Side-chain substitutions in a minibinder against a Dendrobium Pol polyprotein

The target is the retrovirus-related Pol polyprotein from transposon TNT 1-94 of Dendrobium, possibly a single domain of it.

Target sequence: MVRLQTLRSQFDMLKMKESESVEEYFNQVIVIVNQLKLNGEFVEDKKVIEKILRSLTRKFEATTVAIEEAKNIEKMSIEGFLGFLQSRELRKKQYDSKPLEEAFQT

Starting binder: MSEEDRRLAEALHRAKVREVVQLLRRLSEGEGGEFELTEEQVDFIEDYGRRLAEEAVERARRRRQ

Co-folded model of the target and the binder:
């Protein structure tokens, strides 16, 4: 028997690790959301997106600000949000492999 | 770059991104359209905001030297 209080705490405390991909983190969040639903607590898609935005690693801070300031979270599907973050993740990997100082050396 | 300069650059980056998104919203809504954030716009906003923040930090560093 899993208590709702324990599941809520797990949801609130789950944060993306530096070693994780966006997809790996996202799957962990969805597992907890599904467990909450099985125990009678529905979590709206926008609340899931808001939780993920609060919990991403530091490299996504500017992306988070852009999404929040645009105020269009309610128009995003969960699947579309994942794809959006994966696209940003790919671009940030390109940035990390080419430090900014090297990029300016011409 | 010192840890203090890095924190400042990150804070300025977030502020510049917010400012650019706010401007784009106003322009889009002023034309009567709905504002929708595209992947291309996010890429531009983050890159541009970072450049502005780093220039501001570099300018401050030069004044200290």
């Amino acid at each position: 028997m899993v208590r709702l209080q324990t599941l809520r705490s797990q949801f609130d405390m789950l944060k993306m690790k530096e070693s994780e991909s966006v997809e790996e983190y996202f799957n962990q969040v969805i597992v907890i959301v599904n467990q909450l639903k099985l125990n009678g607590e529905f979590v709206e898609d926008k609340k899931v997106i808001e939780k993920i935005l609060r919990s991403l690693t530091r490299k996504f801070e500017a992306t988070t600000v852009a999404i929040e300031e645009a105020k269009n979270i309610e128009k995003m599907s969960i699947e579309g949000f994942l794809g959006f973050l994966q696209s940003r993740e790919l671009r940030k990997k390109q940035y990390d492999s080419k430090p900014l100082e090297e990029a300016f050396q011409t | 770059m010192s840890e203090e300069d890095r924190r400042l650059a990150e804070a300025l980056h977030r502020a510049k991104v917010r400012e650019v998104v706010q401007l784009l919203r106003r322009l889009s809504e002023g034309e009567g359209g709905e504002f929708e954030l595209t992947e291309e716009q996010v890429d531009f906003i983050e890159d541009y905001g970072r450049r502005l923040a780093e220039e501001a930090v570099e300018r401050a560093r030069r004044r200290r030297q």

All structures and binding effects here are computed estimates, untested by experiment.

Trial 1. What does Glu46Ala do in the binder's second helix?

Result: The variant is predicted to bind much worse. Glu46 lies against target Ala62 and Thr63, hydrogen-bonds to Thr63 and forms a salt bridge with Lys92. Alanine's methyl group cannot make those polar bonds, which may matter in this sequence, as no reliable bound arrangement emerges.

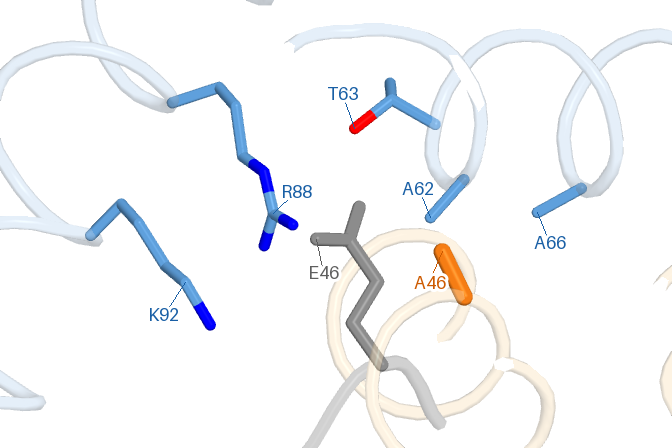
Glu46Ala near target Ala62, Thr63, Arg88 and Lys92, with the old side chain gray, the new one orange and target residues blue. These views use one predicted model apiece and draw its polar contacts as dashes; the description keeps to bonds found in a majority of the models.

Trial 2. What about Gln41Thr + Val42Ala, also in the second helix?

Result: The pair is predicted to bind better and becomes the working design. Neither residue at position 41 steadily touches the target. Ala42 keeps valine's contacts with target Phe84 and Arg88, while binder Leu37 gains Ile67 and Phe84, and Glu46 loses its bond to the target's Thr63 backbone. A smaller residue may allow closer seating, though neither substitution is tested alone.

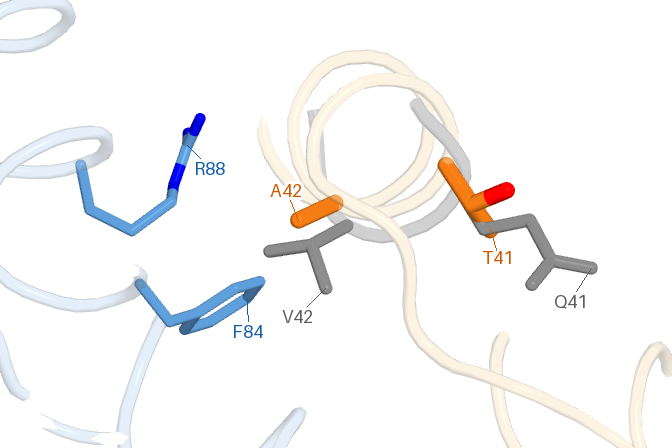
Gln41Thr + Val42Ala with target Phe84 and Arg88.

Trial 3. How does Arg14Gln fare in the first helix?

Result: It is predicted to bind worse. Glutamine still rests against target Glu61 and Val65, but a hydrogen bond replaces arginine's salt bridge to Glu61, suggesting that positive charge matters here. The binder also loses contacts with target Leu100 and Phe104.

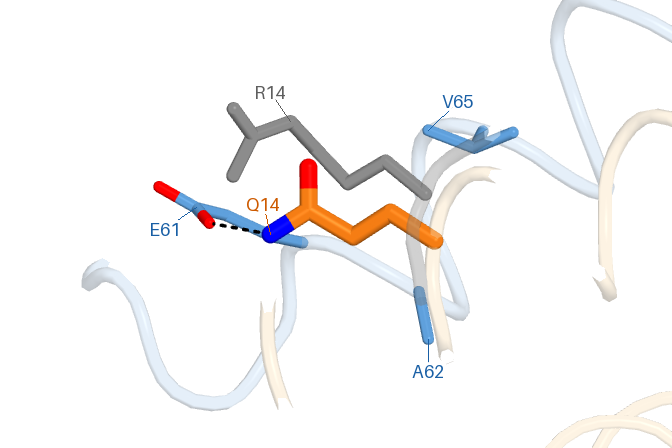
Arg14Gln with target Glu61, Ala62 and Val65.

Trial 4. What follows from Ala9Leu, earlier in that helix?

Result: This variant is predicted to bind better, and Leu9 joins the working design. Ala9 touches target Phe104, whereas leucine has no lasting partner, and other contacts with target Phe104 and Leu100 disappear too. The contacts do not explain the gain.

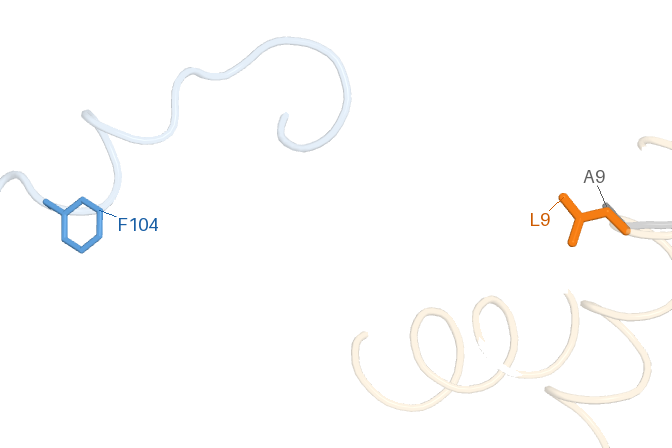
Ala9Leu with target Phe104.

Trial 5. What happens with Glu10Pro + Glu46Ala, one in each helix?

Result: The combination is predicted to bind far worse, with no dependable docking. Proline cannot keep Glu10's salt bridge to target Arg58. Alanine gives up Glu46's hydrogen bond to target Thr63 and its salt bridges, which now involve both Arg88 and Lys92.

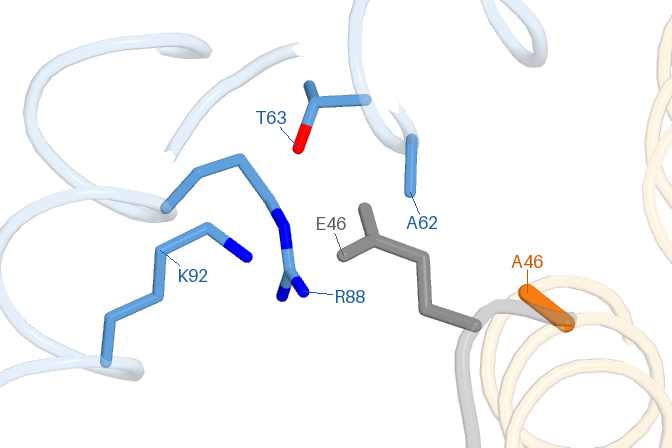
Glu46Ala, overlaid on the earlier pose, with target Ala62, Thr63, Arg88 and Lys92.

Trial 6. And Glu46Ala + Gly49Ala, a helical turn apart?

Result: Predicted binding is much worse, and the binder's placement is uncertain. Gly49 has no steady target partner. Alanine usually suits a helix better than glycine, but here it does not appear to offset the removal of Glu46.

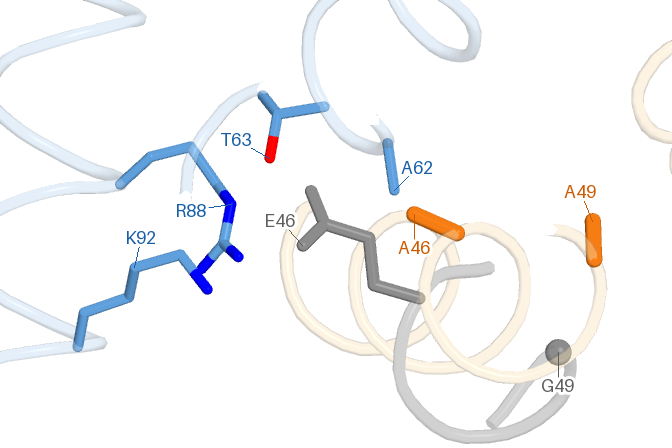
Glu46Ala + Gly49Ala with target Ala62, Thr63, Arg88 and Lys92.

Trial 7. What does Glu10Pro + Gly30Glu do to the first helix?

Result: The pair is predicted to bind about as well, and the working design stays. Pro10 only grazes target Glu61, while position 30 remains off the interface. Glu10 pairs with target Arg58 but also sits near the like-charged Glu61, so its removal may cancel both attraction and repulsion.

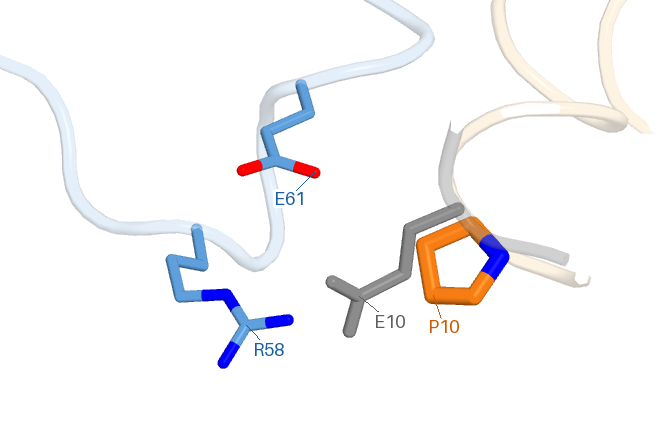
Glu10Pro with target Arg58 and Glu61.

Trial 8. How does Asp43Glu + Glu46Leu fare in the second helix?

Result: It is predicted to bind far worse, yielding no trustworthy complex. Asp43 forms salt bridges with target Arg88 and Arg91. Glutamate keeps that charge with a longer reach, while Leu46 offers only hydrocarbon to a basic patch. Either change could be responsible.

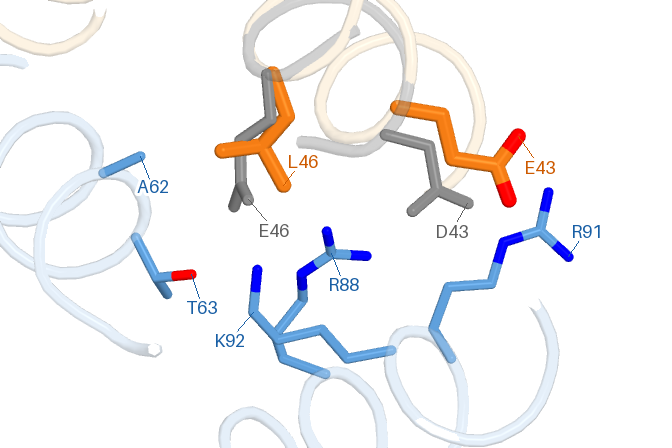
Asp43Glu + Glu46Leu, overlaid on the earlier pose, with target Ala62, Thr63, Arg88, Arg91 and Lys92.

Trial 9. What does Glu46Ala do alone in the current working design?

Result: Once more it is predicted to bind much worse, without a settled position on the target. In this background, nothing seems to make up for Glu46's bonds to target Thr63, Arg88 and Lys92.

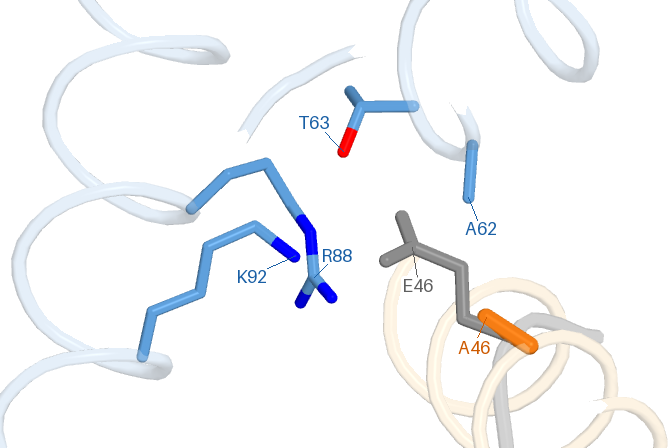
Glu46Ala, overlaid on the earlier pose, with target Ala62, Thr63, Arg88 and Lys92.

Trial 10. What about Glu39Gln, near the start of the second helix?

Result: The variant is predicted to bind far worse, and no reliable docking is found. Glu39 lies against target Phe84 and Ser87 without a salt bridge, so its contacts do not explain why a similarly sized amide fares so differently. Negative charge can stabilize the start of a helix, which may contribute.

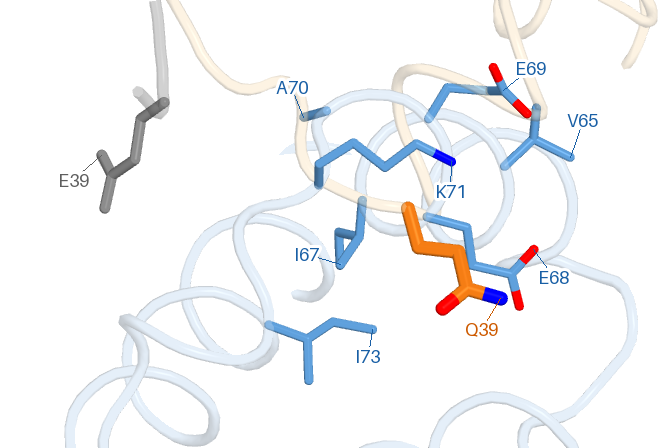
Glu39Gln, overlaid on the earlier pose, with target Val65, Ile67, Glu68, Glu69, Ala70, Lys71 and Ile73.

Trial 11. What comes of Lys16Tyr + Glu46Ala, one in each helix?

Result: Predicted binding is essentially unchanged, and the pair is not kept. Neither residue at position 16 holds a target contact, and Ala46 merely brushes target Ala62 and Arg88. Binder Asp47 takes up a salt bridge to Arg88 as Asp43 trades its own for a hydrogen bond to target Ser87, and Glu39 reaches target Gly83. Glu46 thus appears replaceable in some sequences.

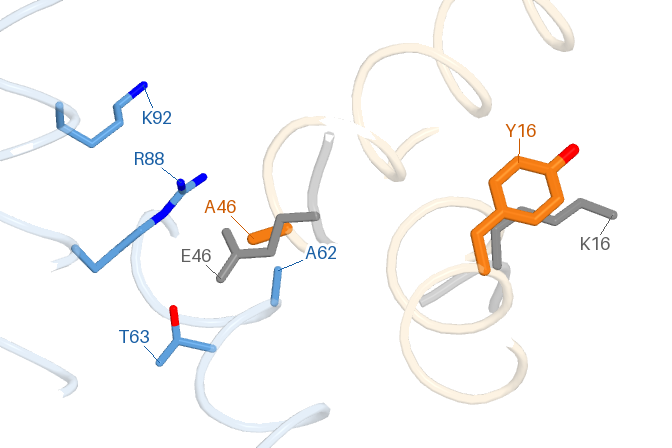
Lys16Tyr + Glu46Ala with target Ala62, Thr63, Arg88 and Lys92.

Trial 12. What does Arg14Glu + Leu37Asn do, in the first helix and the loop?

Result: It is predicted to bind much worse, with no clear binding mode. Glu14 would bring like charge to target Glu61. Asn37 puts a polar group where leucine covers the target's nonpolar Ala66, Ile67, Ala70 and Phe84. Both are plausible causes.

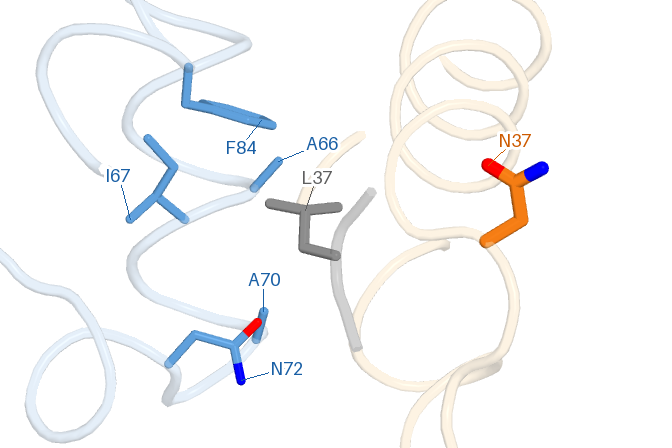
Leu37Asn, overlaid on the earlier pose, with target Ala66, Ile67, Ala70, Asn72 and Phe84.

Trial 13. And Arg14Trp + Phe35Val, in the same two regions?

Result: This pair is predicted to bind far worse. Trp14 touches target Glu61 and Val65 but lacks the salt bridge, again suggesting that charge counts. Val35 keeps phenylalanine's contact with target Ala70 and adds a backbone hydrogen bond to Asn72. Binder Arg25, Glu39 and Ala42 lose contacts, so the cost may be spread out.

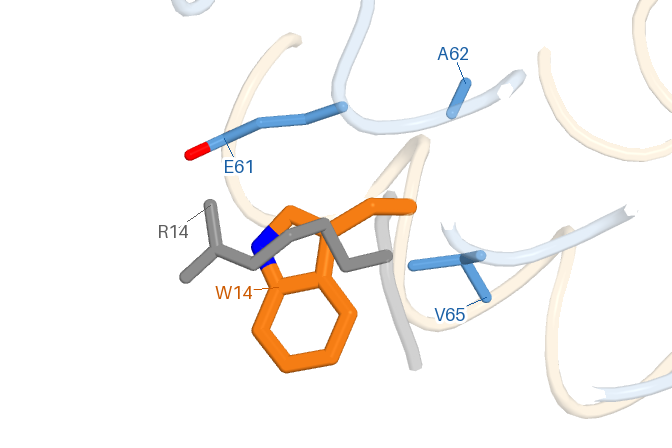
Arg14Trp with target Glu61, Ala62 and Val65.

Trial 14. What happens with Glu34Asp + Glu46Lys, in the loop and second helix?

Result: Predicted binding is much worse, and the complex is poorly defined. Asp34 shortens the side chain that pairs with target Lys75. Lys46 would face the target's positive Arg88 and Lys92, making repulsion a likely contributor.

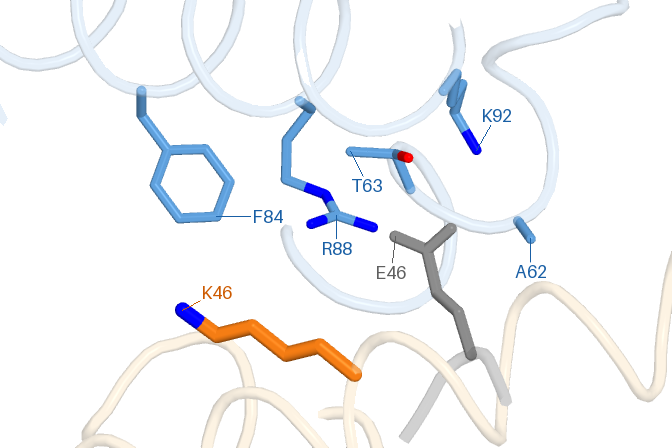
Glu46Lys, overlaid on the earlier pose, with target Ala62, Thr63, Phe84, Arg88 and Lys92.

Trial 15. How does the loop respond to Phe35Gln + Glu36Asn?

Result: The variant is predicted to bind far worse and finds no convincing placement. Phe35 rests on target Ala70, whereas Glu36 only skims Asn72. Losing the nonpolar ring may be the larger cost, though the two changes are not separated.

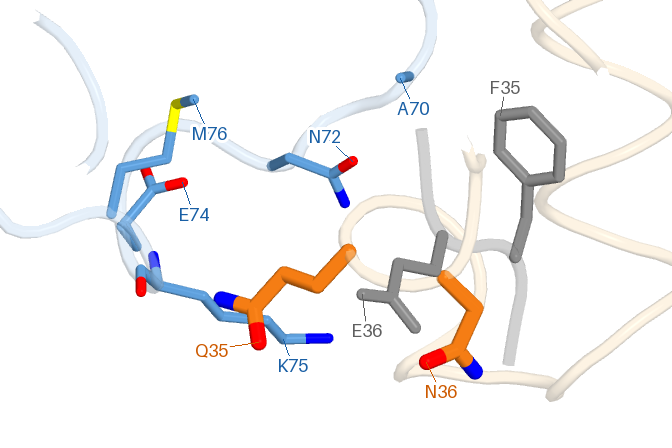
Phe35Gln + Glu36Asn, overlaid on the earlier pose, with target Ala70, Asn72, Glu74, Lys75 and Met76.

Trial 16. What about His13Val + Ala42Tyr, one in each helix?

Result: The pair is predicted to bind worse. Val13, like histidine, hardly reaches target Ala62. Tyr42 keeps target Phe84 and Arg88, extends to Ala62, Thr63 and Ala66, and hydrogen-bonds to Thr63. However, binder Glu46 loses its Ala62 contact and Thr63 bond, and Val17 loses target Val65, so the ring may be crowding out other contacts.

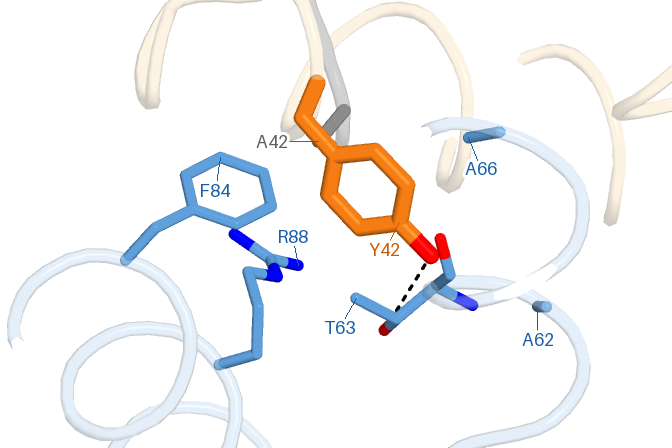
Ala42Tyr with target Ala62, Thr63, Ala66, Phe84 and Arg88.

Trial 17. What does Gly30Glu + Glu46Ala do, at the end of the first helix and in the second?

Result: It is predicted to bind better and becomes the working design. Ala46 just grazes target Ala62 and Arg88. Binder Asp43 exchanges its salt bridge with target Arg88 for a hydrogen bond to Ser87, Glu39 gains target Gly83, and Ala42 leaves Arg88. Since Glu46Ala alone fares badly in the same background, Glu30 appears to make the difference despite having no steady target contact. It may stabilize the helix, but the contacts cannot show this.

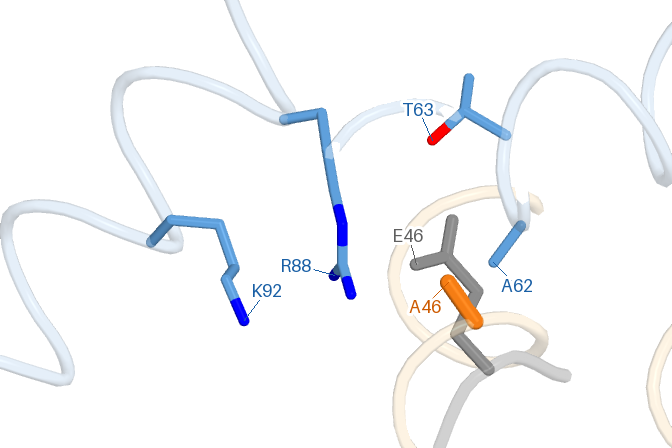
Glu46Ala with target Ala62, Thr63, Arg88 and Lys92.

Trial 18. How does Glu34Gln + Glu39Leu fare, in the loop and second helix?

Result: It is predicted to bind much worse, with no dependable bound structure. Gln34 cannot form the salt bridge to target Lys75, and Leu39 removes the acid lying along target Gly83, Phe84 and Ser87. This fits the earlier sensitivity at position 39, though either change may contribute.

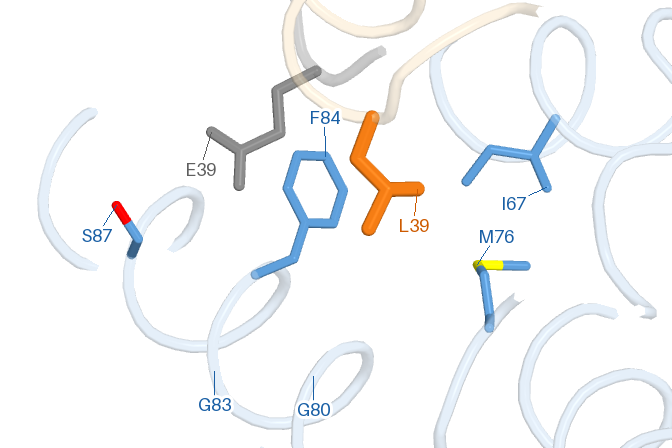
Glu39Leu with target Ile67, Met76, Gly80, Gly83, Phe84 and Ser87.

Trial 19. What does Arg18Ala do in the first helix?

Result: The variant is predicted to bind worse. Alanine still touches target Glu69 but loses the salt bridge to it and the contact with Val65. Arginine probably suits this spot by combining a long nonpolar stem with a positive tip.

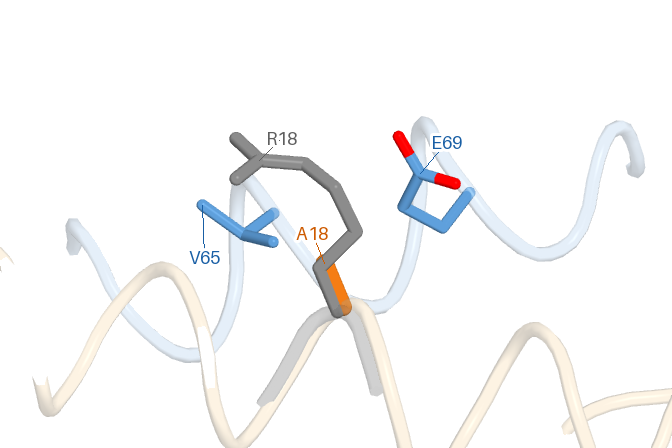
Arg18Ala with target Val65 and Glu69.

The best design overall comes from trial 17 and carries Ala9Leu + Gly30Glu + Gln41Thr + Val42Ala + Glu46Ala. It is predicted to bind far better than the starting binder, with a confidently modeled interface.

Final binder: MSEEDRRLLEALHRAKVREVVQLLRRLSEEEGGEFELTEETADFIADYGRRLAEEAVERARRRRQ

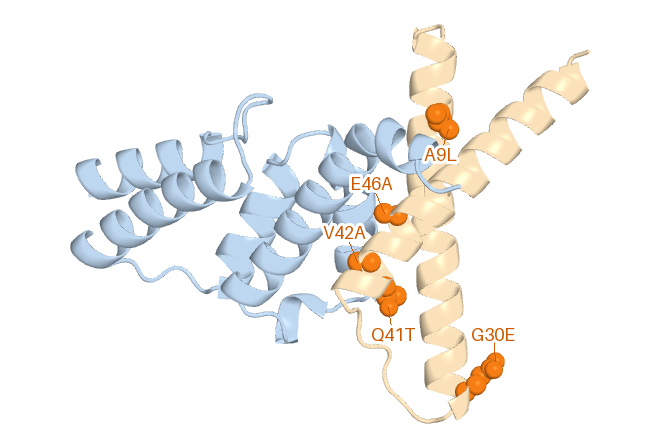
The final complex, with the target pale blue, the binder pale orange and side chains that differ from the start as orange spheres.

What does this target want from a binder?

The predictions favor a nonpolar center flanked by matching charges. Binder Val17, Val21, Phe35 and Leu37 cover the target surface formed by Ala62, Val65, Ala66, Ile67, Ala70 and Phe84, with a small Ala42 beside Phe84. Binder Arg14 and Arg18 meet target Glu61 and Glu69. Among the binder's acids, Glu34 pairs with target Lys75, Glu39 lies along Gly83, Phe84 and Ser87, Asp43 bonds to Ser87, and Asp47 pairs with Arg88 and Arg91.

Single substitutions argue against removing the charge at binder positions 14, 18 or 39. Paired ones, less conclusively, argue against polar residues at 35 and 37, bulk at 42, and leucine or lysine at 46. Alanine at 46 is favored alongside Glu30 but strongly disfavored on its own, so positions away from the interface deserve attention too.